Designing a nanobody against a transposon-transfer assisting protein

Our target is a transposon-transfer assisting protein from Bacillota.

Here is its sequence: MNNVPFTIEEENLICIYHKHDRRRTIAAISDALPDMDADMRPLAEQTIHKLHNITDAAFEETQFTMTLSDAE

And here is the starting nanobody, numbered sequentially along the chain: EVQLLESGGGEVQPGGSLRLSCAASGFTLSISIVSWYRQAPGKQREWVSTIFPLGRTLYAESVKGRFTISRDNAKNTLYLQMSSLRAEDTAVYYCAKARGLSDDVYDEENYAYWGQGTLVTVKP

In silico complex, binder last:
Amino acid sequence: MNNVPFTIEEENLICIYHKHDRRRTIAAISDALPDMDADMRPLAEQTIHKLHNITDAAFEETQFTMTLSDAE
Amino acid sequence: EVQLLESGGGEVQPGGSLRLSCAASGFTLSISIVSWYRQAPGKQREWVSTIFPLGRTLYAESVKGRFTISRDNAKNTLYLQMSSLRAEDTAVYYCAKARGLSDDVYDEENYAYWGQGTLVTVKP
Repeated sequence: MNNVPFTIEEENLICIYHKHDRRRTIAAISDALPDMDADMRPLAEQTIHKLHNITDAAFEETQFTMTLSDAE
Repeated sequence: EVQLLESGGGEVQPGGSLRLSCAASGFTLSISIVSWYRQAPGKQREWVSTIFPLGRTLYAESVKGRFTISRDNAKNTLYLQMSSLRAEDTAVYYCAKARGLSDDVYDEENYAYWGQGTLVTVKP
């Protein structure tokens, strides 16, 4: 069982663009791609790829939490 | 191409205020981890403040209550409002954009892009 399909950075990105469902979230990230720099774009593309490879039910069951390693 | 351009530095009396600006282009500030750093003469560059994509802010203990980081998403511009300035705040101030979304904000190596800096001098 894949218990954590997204990295911390991918979850953070999903949190930033989160909509009510998987498809709207994919669309939001995709629409933002032209405005992303060379470091952010590969992260976003991988995140979109992973979102395509899960079900709508899996998306709705996942608690996406913004995690920052140095948050104080 | 990514650019960060600081402005607003200058000379000020102790207890005074300044607002620094960092105009960003080539990326969207509101979805990035962006920070202010400063470097006093003869010292290592040190972290001052960070703003995160969802609006959370962090401050170095030495500036808490005196400095406020903010951004204007329409202008893609980062700000540092400095008040109650002290001699120890004299430094070149830099804005910086983190490479990713989970980097250690205190580690300079995690910042992919840096501005040229703007000098703040608090007179003795």

Every structure and binding outcome that follows is computed, and none has been measured.

Our first candidate pairs Ser102Leu with Asp104Leu in the binder's CDR3 loop, a change predicted to hurt binding. Originally, Ser102 rests against target Ile8 and makes a backbone hydrogen bond to target Ser69, while Asp104 hardly reaches the target. The variant has no reliable pose to inspect, and the starting design remains the baseline, our best so far.

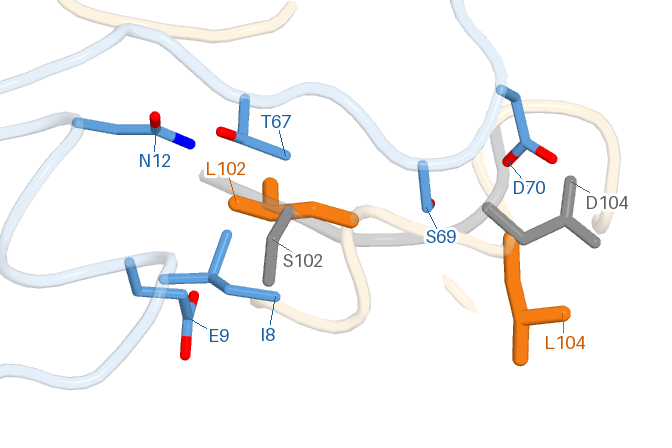
Ser102Leu and Asp104Leu are overlaid on the earlier pose near target Ile8, Ser69 and Asp70, with old side chains gray, new ones orange and target residues blue. These views use one predicted model apiece and draw its polar contacts as dashes; the discussion ignores those that don't recur across predictions.

If the binder is given Thr28Asn in CDR1 with Gly100Ser and Val105Arg in CDR3, it is predicted to bind worse. The original residues only graze target Asp35, Glu9 and Asp70, respectively. Those light contacts don't explain the decline, and the candidate cannot be placed with confidence. We keep the baseline.

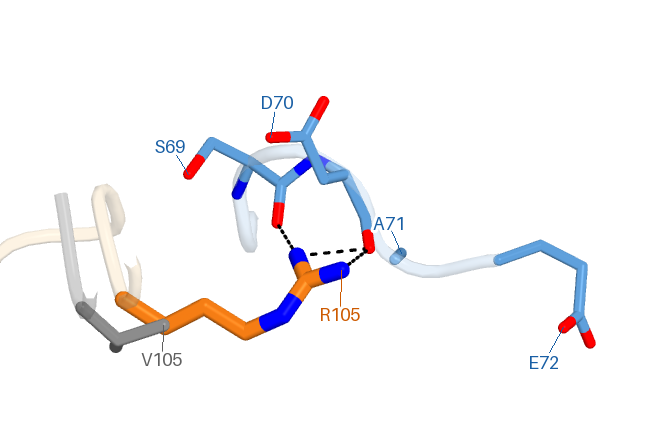
Val105Arg is shown with target Ser69, Asp70, Ala71 and Glu72.

Against the target, the candidate with Leu58Phe, Ser102Pro and Tyr113Asn is predicted to perform far worse than the baseline. Leu58 in CDR2 is peripheral, but Ser102 and Tyr113 hydrogen-bond to target Ser69 and Asp39. Proline constrains the backbone and asparagine has less reach than tyrosine, so either bond might suffer, though we have no dependable structure to check.

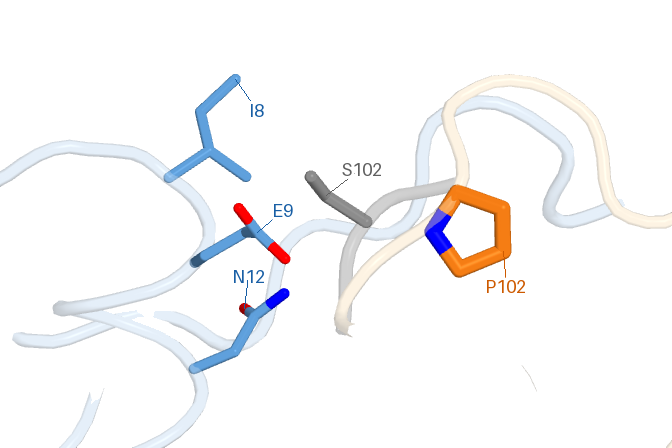
Ser102Pro is overlaid on the earlier pose beside target Ile8, Glu9 and Asn12.

The Phe52Tyr and Asp104Gln change is predicted to help binding. In CDR2, Tyr52 keeps a ring against target Leu68 and adds a hydrogen bond to the backbone of target Ser69, plausibly the benefit of its hydroxyl. Gln104 stays at the margin. Other contacts shift too, with binder Arg56 now meeting target Leu68, so the credit is uncertain. Both replacements enter the baseline.

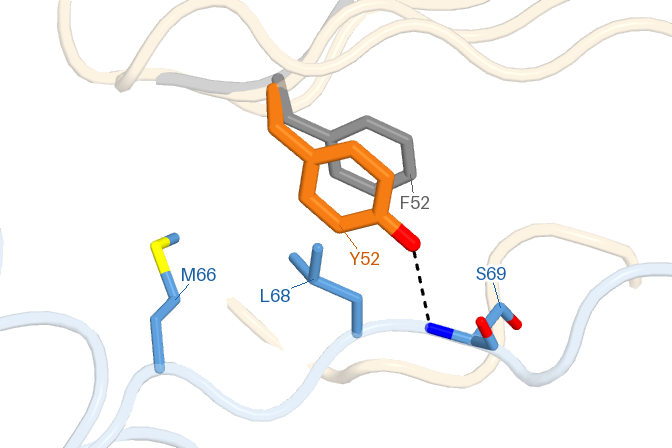
Phe52Tyr is shown with target Met66, Leu68 and Ser69.

Give the binder Ile31Thr and Leu101Pro, and it is expected to bind far worse. Ile31 in CDR1 lies against target Ile16 and Tyr17. Leu101 in CDR3 nestles among Leu13, Ile16, Met40 and Leu43 on the target's helices, while its backbone hydrogen-bonds to target Glu9 and Asn12. Proline lacks both leucine's reach and a backbone NH, which could disrupt this arrangement, but no trustworthy pose emerges. The pair is dropped.

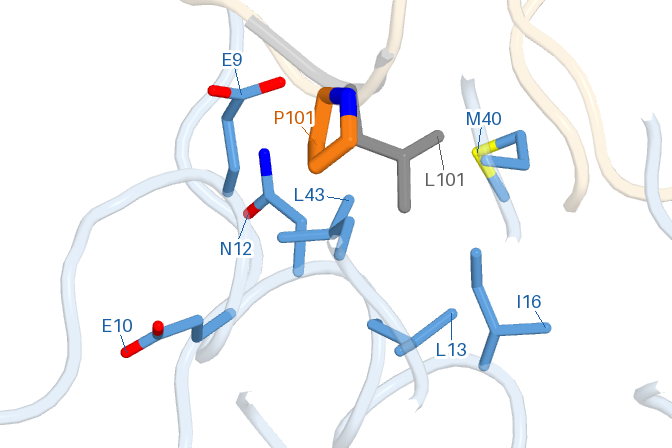
Leu101Pro is overlaid on the earlier pose among target Leu13, Ile16, Met40 and Leu43.

The candidate with Asp103Gly and Tyr106Arg, both in CDR3, performs better than the baseline in the prediction. Gly103 gives up contact with target Thr67 and Leu68 but keeps the backbone hydrogen bond to target Ser69. Where Tyr106 bonded to the backbone of target Asp70, Arg106 forms a salt bridge with its side chain. Removing a negative charge and adding a positive one probably suits this acidic surface. We carry both forward.

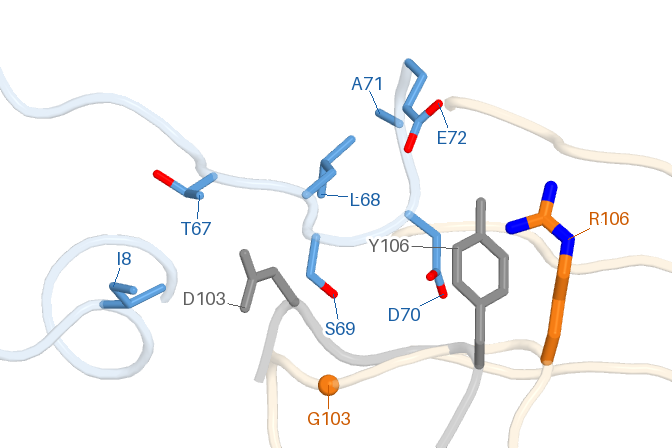
Tyr106Arg and Asp103Gly are shown along target Thr67 through Glu72.

The Ile31Thr and Ala112Ser change is expected to help binding. Thr31 still touches target Ile16 and Tyr17, and now hydrogen-bonds to that tyrosine. In CDR3, Ser112 turns a glancing contact with target Asp39 into a hydrogen bond, as binder Tyr113 loses its own. Both replacements join the baseline. Notice that Ile31Thr also accompanied Leu101Pro, which points to proline as the likely trouble there.

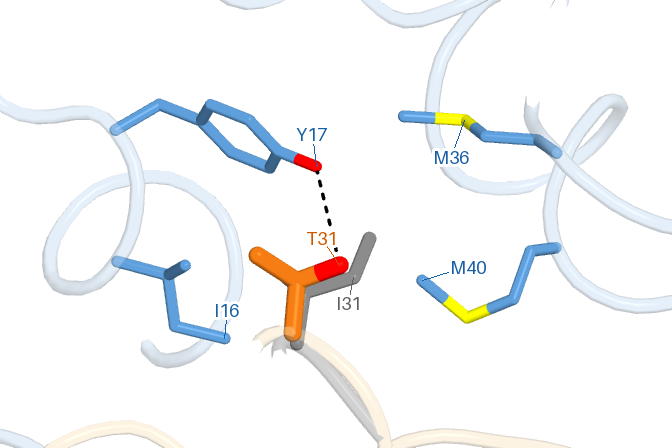
Ile31Thr is shown with target Ile16, Tyr17, Met36 and Met40.

If the binder receives Tyr52Leu, Leu101Gly and Arg106Lys, it is predicted to bind far worse. The pose is unresolved, so we reason from the baseline, which we keep. Lysine could in principle preserve the salt bridge to target Asp70, but the ring against target Leu68 is gone, and glycine offers no side chain to the hydrophobic pocket between the helices.

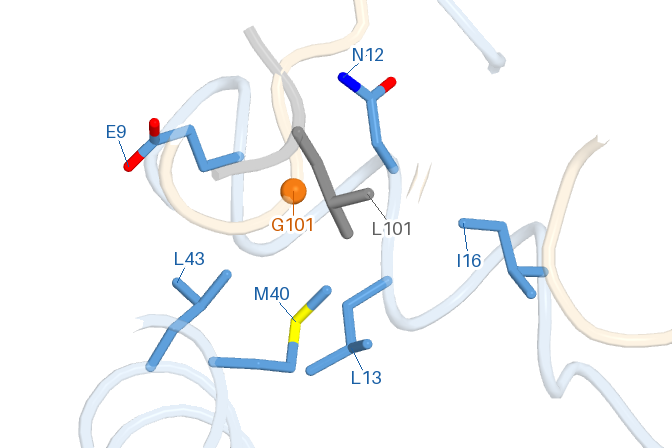
Leu101Gly is shown with target Leu13, Ile16, Met40 and Leu43.

Against the target, the Thr31Phe and Tyr52Met candidate is computed to fall far below the baseline. Phe31 still meets target Ile16 and Tyr17 but lacks threonine's hydrogen bond. Met52 still meets target Leu68, although binder Arg56 no longer does. Extra bulk at 31 or a flexible chain replacing the ring at 52 may be responsible; we can't separate them.

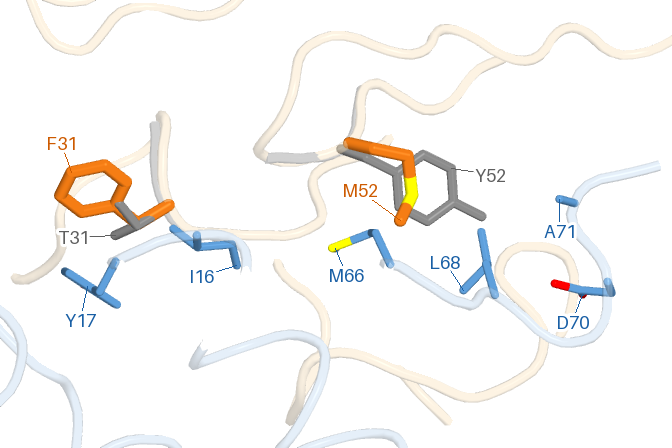
Thr31Phe and Tyr52Met are shown with target Ile16, Tyr17 and Leu68.

The Gly100Ala and Gln104Asp change is predicted to hurt binding, even though binder Ser102 gains a hydrogen bond to target Glu9. Ala100, like the glycine, only skims the target. Gln104 leans on target Asp70 in the baseline, whereas Asp104 loses that contact, perhaps because like charges repel. Neither replacement is kept.

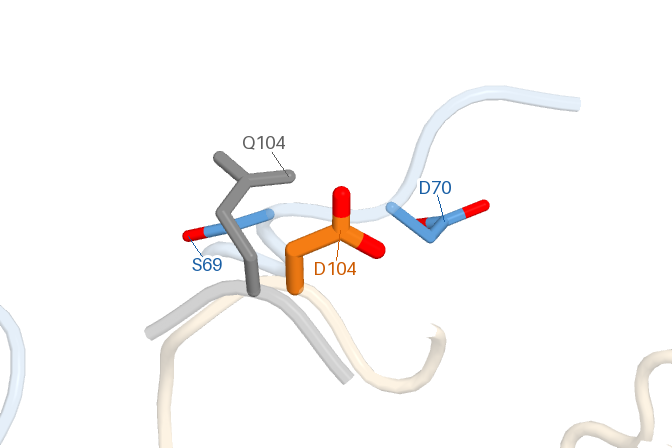
Gln104Asp is shown with target Ser69 and Asp70.

With Tyr52Leu and Leu101His, the binder is expected to bind far worse. Again we remove the ring against target Leu68, and this time we offer the hydrophobic pocket a rigid, polar side chain in place of leucine. Either could be a poor match, but without a credible pose that remains an inference. The baseline stands.

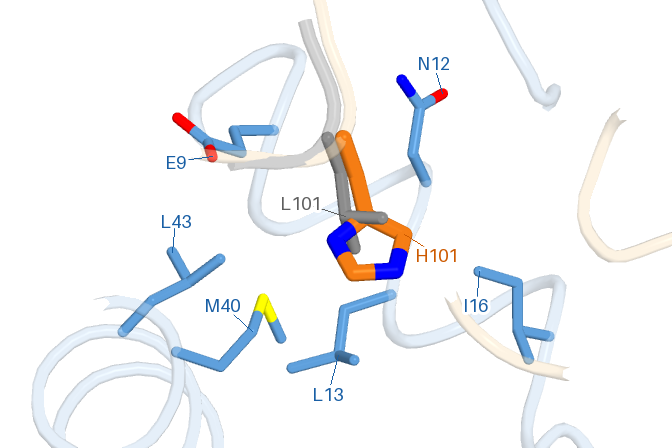
Leu101His is shown with target Leu13, Ile16, Met40 and Leu43.

The candidate with Pro53Phe, Leu54Ser and Arg56Lys, all in CDR2, is predicted to outperform the baseline. Pro53 touched target Ile16 and Met66; the larger Phe53 also reaches target Asn12 and Leu68, spanning helix and loop. Ser54 largely lets go of target Met66, Lys56 stays against target Leu68, and binder Thr31 slips off target Tyr17. The ring's broader coverage plausibly outweighs the losses, and all three replacements go forward.

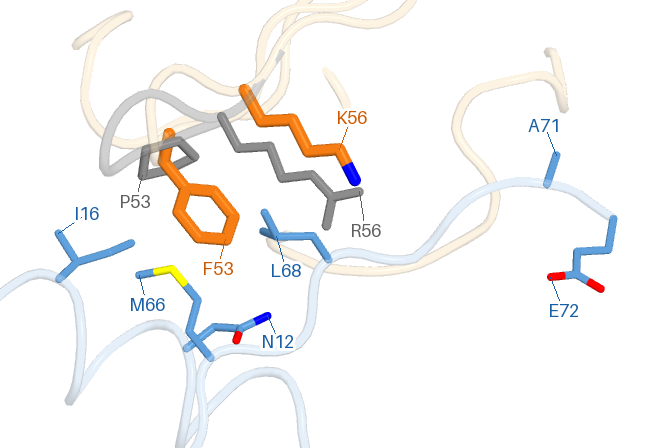
Pro53Phe and Arg56Lys are shown with target Asn12, Ile16, Met66 and Leu68.

The Leu58Trp and Gly100Ser change is expected to hurt binding badly. Trp58 settles against target Asp70, which leucine only brushed, and Ser100 remains marginal. Nearby, binder Ser102 gains a hydrogen bond to target Glu9 while binder Leu101 loses its backbone bond to that residue. Perhaps glycine permits a loop shape that seats Leu101 well, though tryptophan may share the blame. We keep neither.

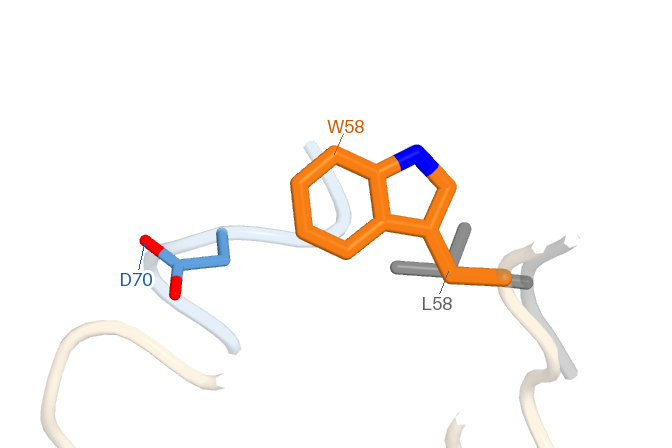
Leu58Trp is shown with target Asp70.

If the binder is given Tyr52Ser and Leu101Gln, it is predicted to bind far worse. Ser52 scarcely reaches target Leu68 and loses the bond to target Ser69. Gln101 keeps the backbone hydrogen bonds but loses target Leu13 and Ile16, suggesting that those bonds cannot substitute for hydrophobic fit. Despite some new contacts elsewhere, the baseline holds.

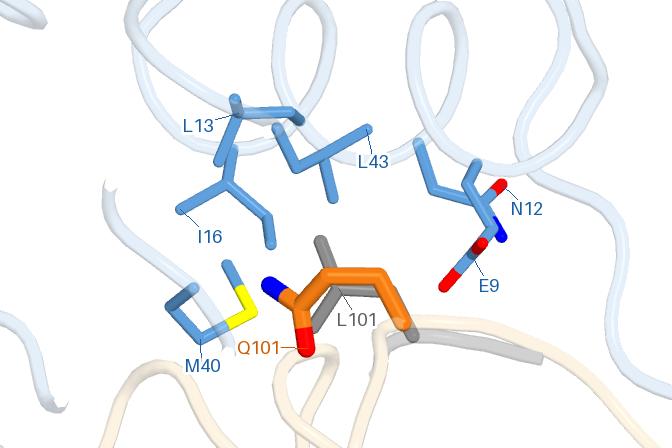
Leu101Gln is shown with target Glu9, Asn12, Leu13 and Ile16.

Against the target, the candidate with Ser54Phe, Arg106His and Tyr113Arg is modelled as far worse than the baseline. Phe54 gains contact with target Met66, and His106 reaches target Glu72. But the salt bridge to target Asp70 disappears, as we might expect for a mostly uncharged histidine. Arg113 also finds no stable partner, whereas tyrosine lay against target Asp37. Positive charge seems to need the proper placement.

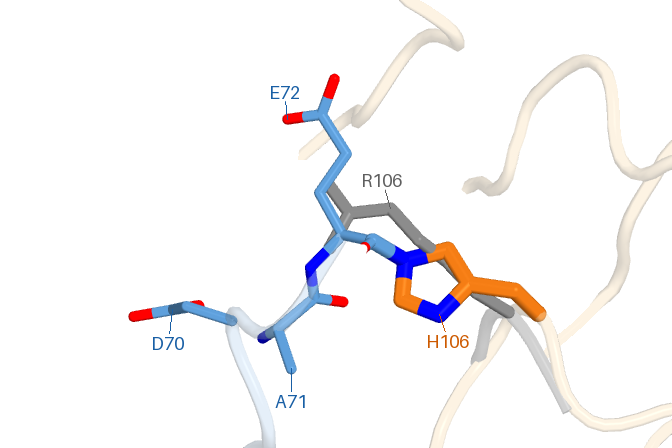
Arg106His is shown with target Asp70, Ala71 and Glu72.

The Phe53Leu and Leu101Thr change sharply weakens predicted binding. Leu53 no longer reaches target Asn12 or Leu68, and binder Tyr52 loses its hydrogen bond. Thr101 adds a bond to the backbone of target Glu9 but abandons target Leu13, Ile16 and Leu43. Both smaller side chains probably leave hydrophobic surface uncovered, and we set them aside.

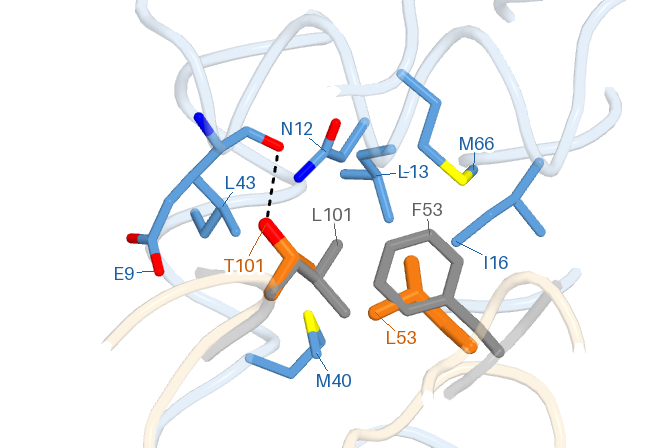
Leu101Thr and Phe53Leu are shown with target Asn12, Leu13, Ile16, Leu43 and Met66.

Given Thr31Trp and Ser102Val, the binder is expected to bind far worse. Yet Trp31 adds target Tyr17 to its contact with Ile16, and Val102 adds target Ile8 and Ser69 to its contact with Glu9. Binder Tyr52 does lose its bond to target Ser69, possibly through crowding, but the contacts don't readily explain so large a drop. The baseline is unchanged.

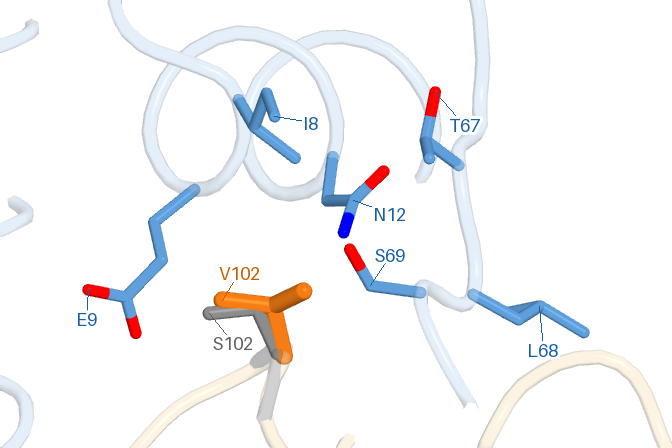
Ser102Val is shown with target Ile8, Glu9 and Ser69.

The candidate with Lys56Met, Leu58Ile and Arg106Ile is predicted to perform far worse than the baseline. Lys56 had rested on target Leu68, Leu58 had grazed target Asp70, and Arg106 had paired with that aspartate's charge. No convincing pose is found, but losing two positive charges against an acidic partner is a reasonable suspect.

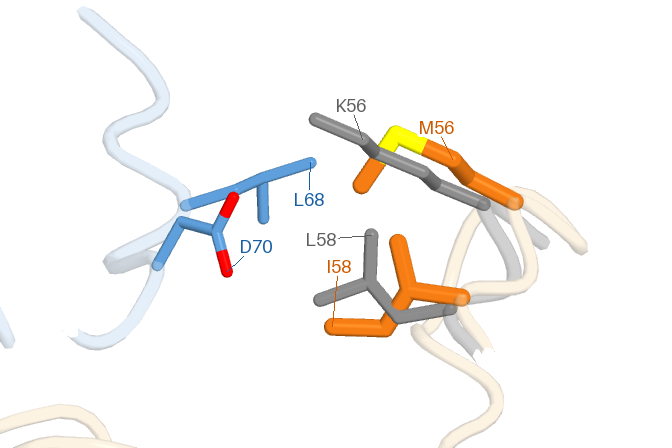
Lys56Met and Leu58Ile are overlaid on the earlier pose near target Leu68 and Asp70.

Our best design therefore carries Ile31Thr, Phe52Tyr, Pro53Phe, Leu54Ser, Arg56Lys, Asp103Gly, Asp104Gln, Tyr106Arg and Ala112Ser. It is predicted to bind far better than the start, with a confidently modelled interface.

Here is its sequence: EVQLLESGGGEVQPGGSLRLSCAASGFTLSTSIVSWYRQAPGKQREWVSTIYFSGKTLYAESVKGRFTISRDNAKNTLYLQMSSLRAEDTAVYYCAKARGLSGQVRDEENYSYWGQGTLVTVKP

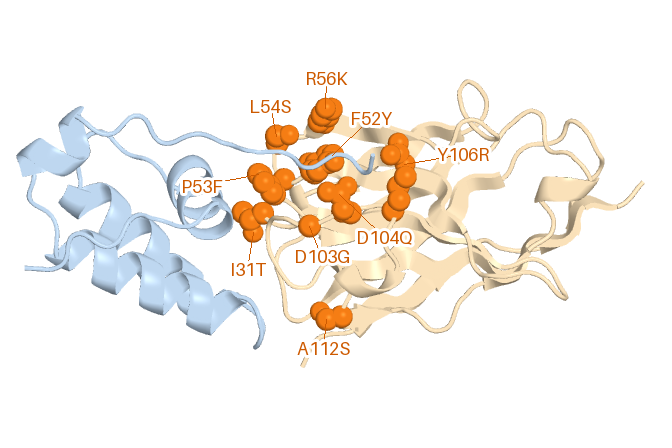
The final complex shows the target in pale blue, the binder in pale orange and the side chains that differ from the start as orange spheres.

So what does this target want? Since replacements always came in groups, our answer rests on patterns. The predictions favor leucine at binder position 101, filling the hydrophobic pocket between the target's helices while its backbone bonds to target Glu9 and Asn12. They also favor aromatic rings in CDR2, with Tyr52 against target Leu68 and Phe53 bridging target Ile16, Met66 and Leu68.

Around that core, they favor partners for the target's acids. Binder Arg106 pairs with target Asp70, the unchanged binder Lys97 pairs with target Asp37, and binder Ser112 hydrogen-bonds to target Asp39. Small residues appear to suit the binder positions flanking the core: threonine at 31, glycine at 100 and serine at 102.

They argue against replacing binder Leu101, removing the rings at 52 and 53, putting large aromatics at 31, keeping aspartates at 103 and 104, or giving up the arginine at 106. Extra contacts elsewhere did not rescue predicted binding when the hydrophobic core or the salt bridge to target Asp70 was disrupted.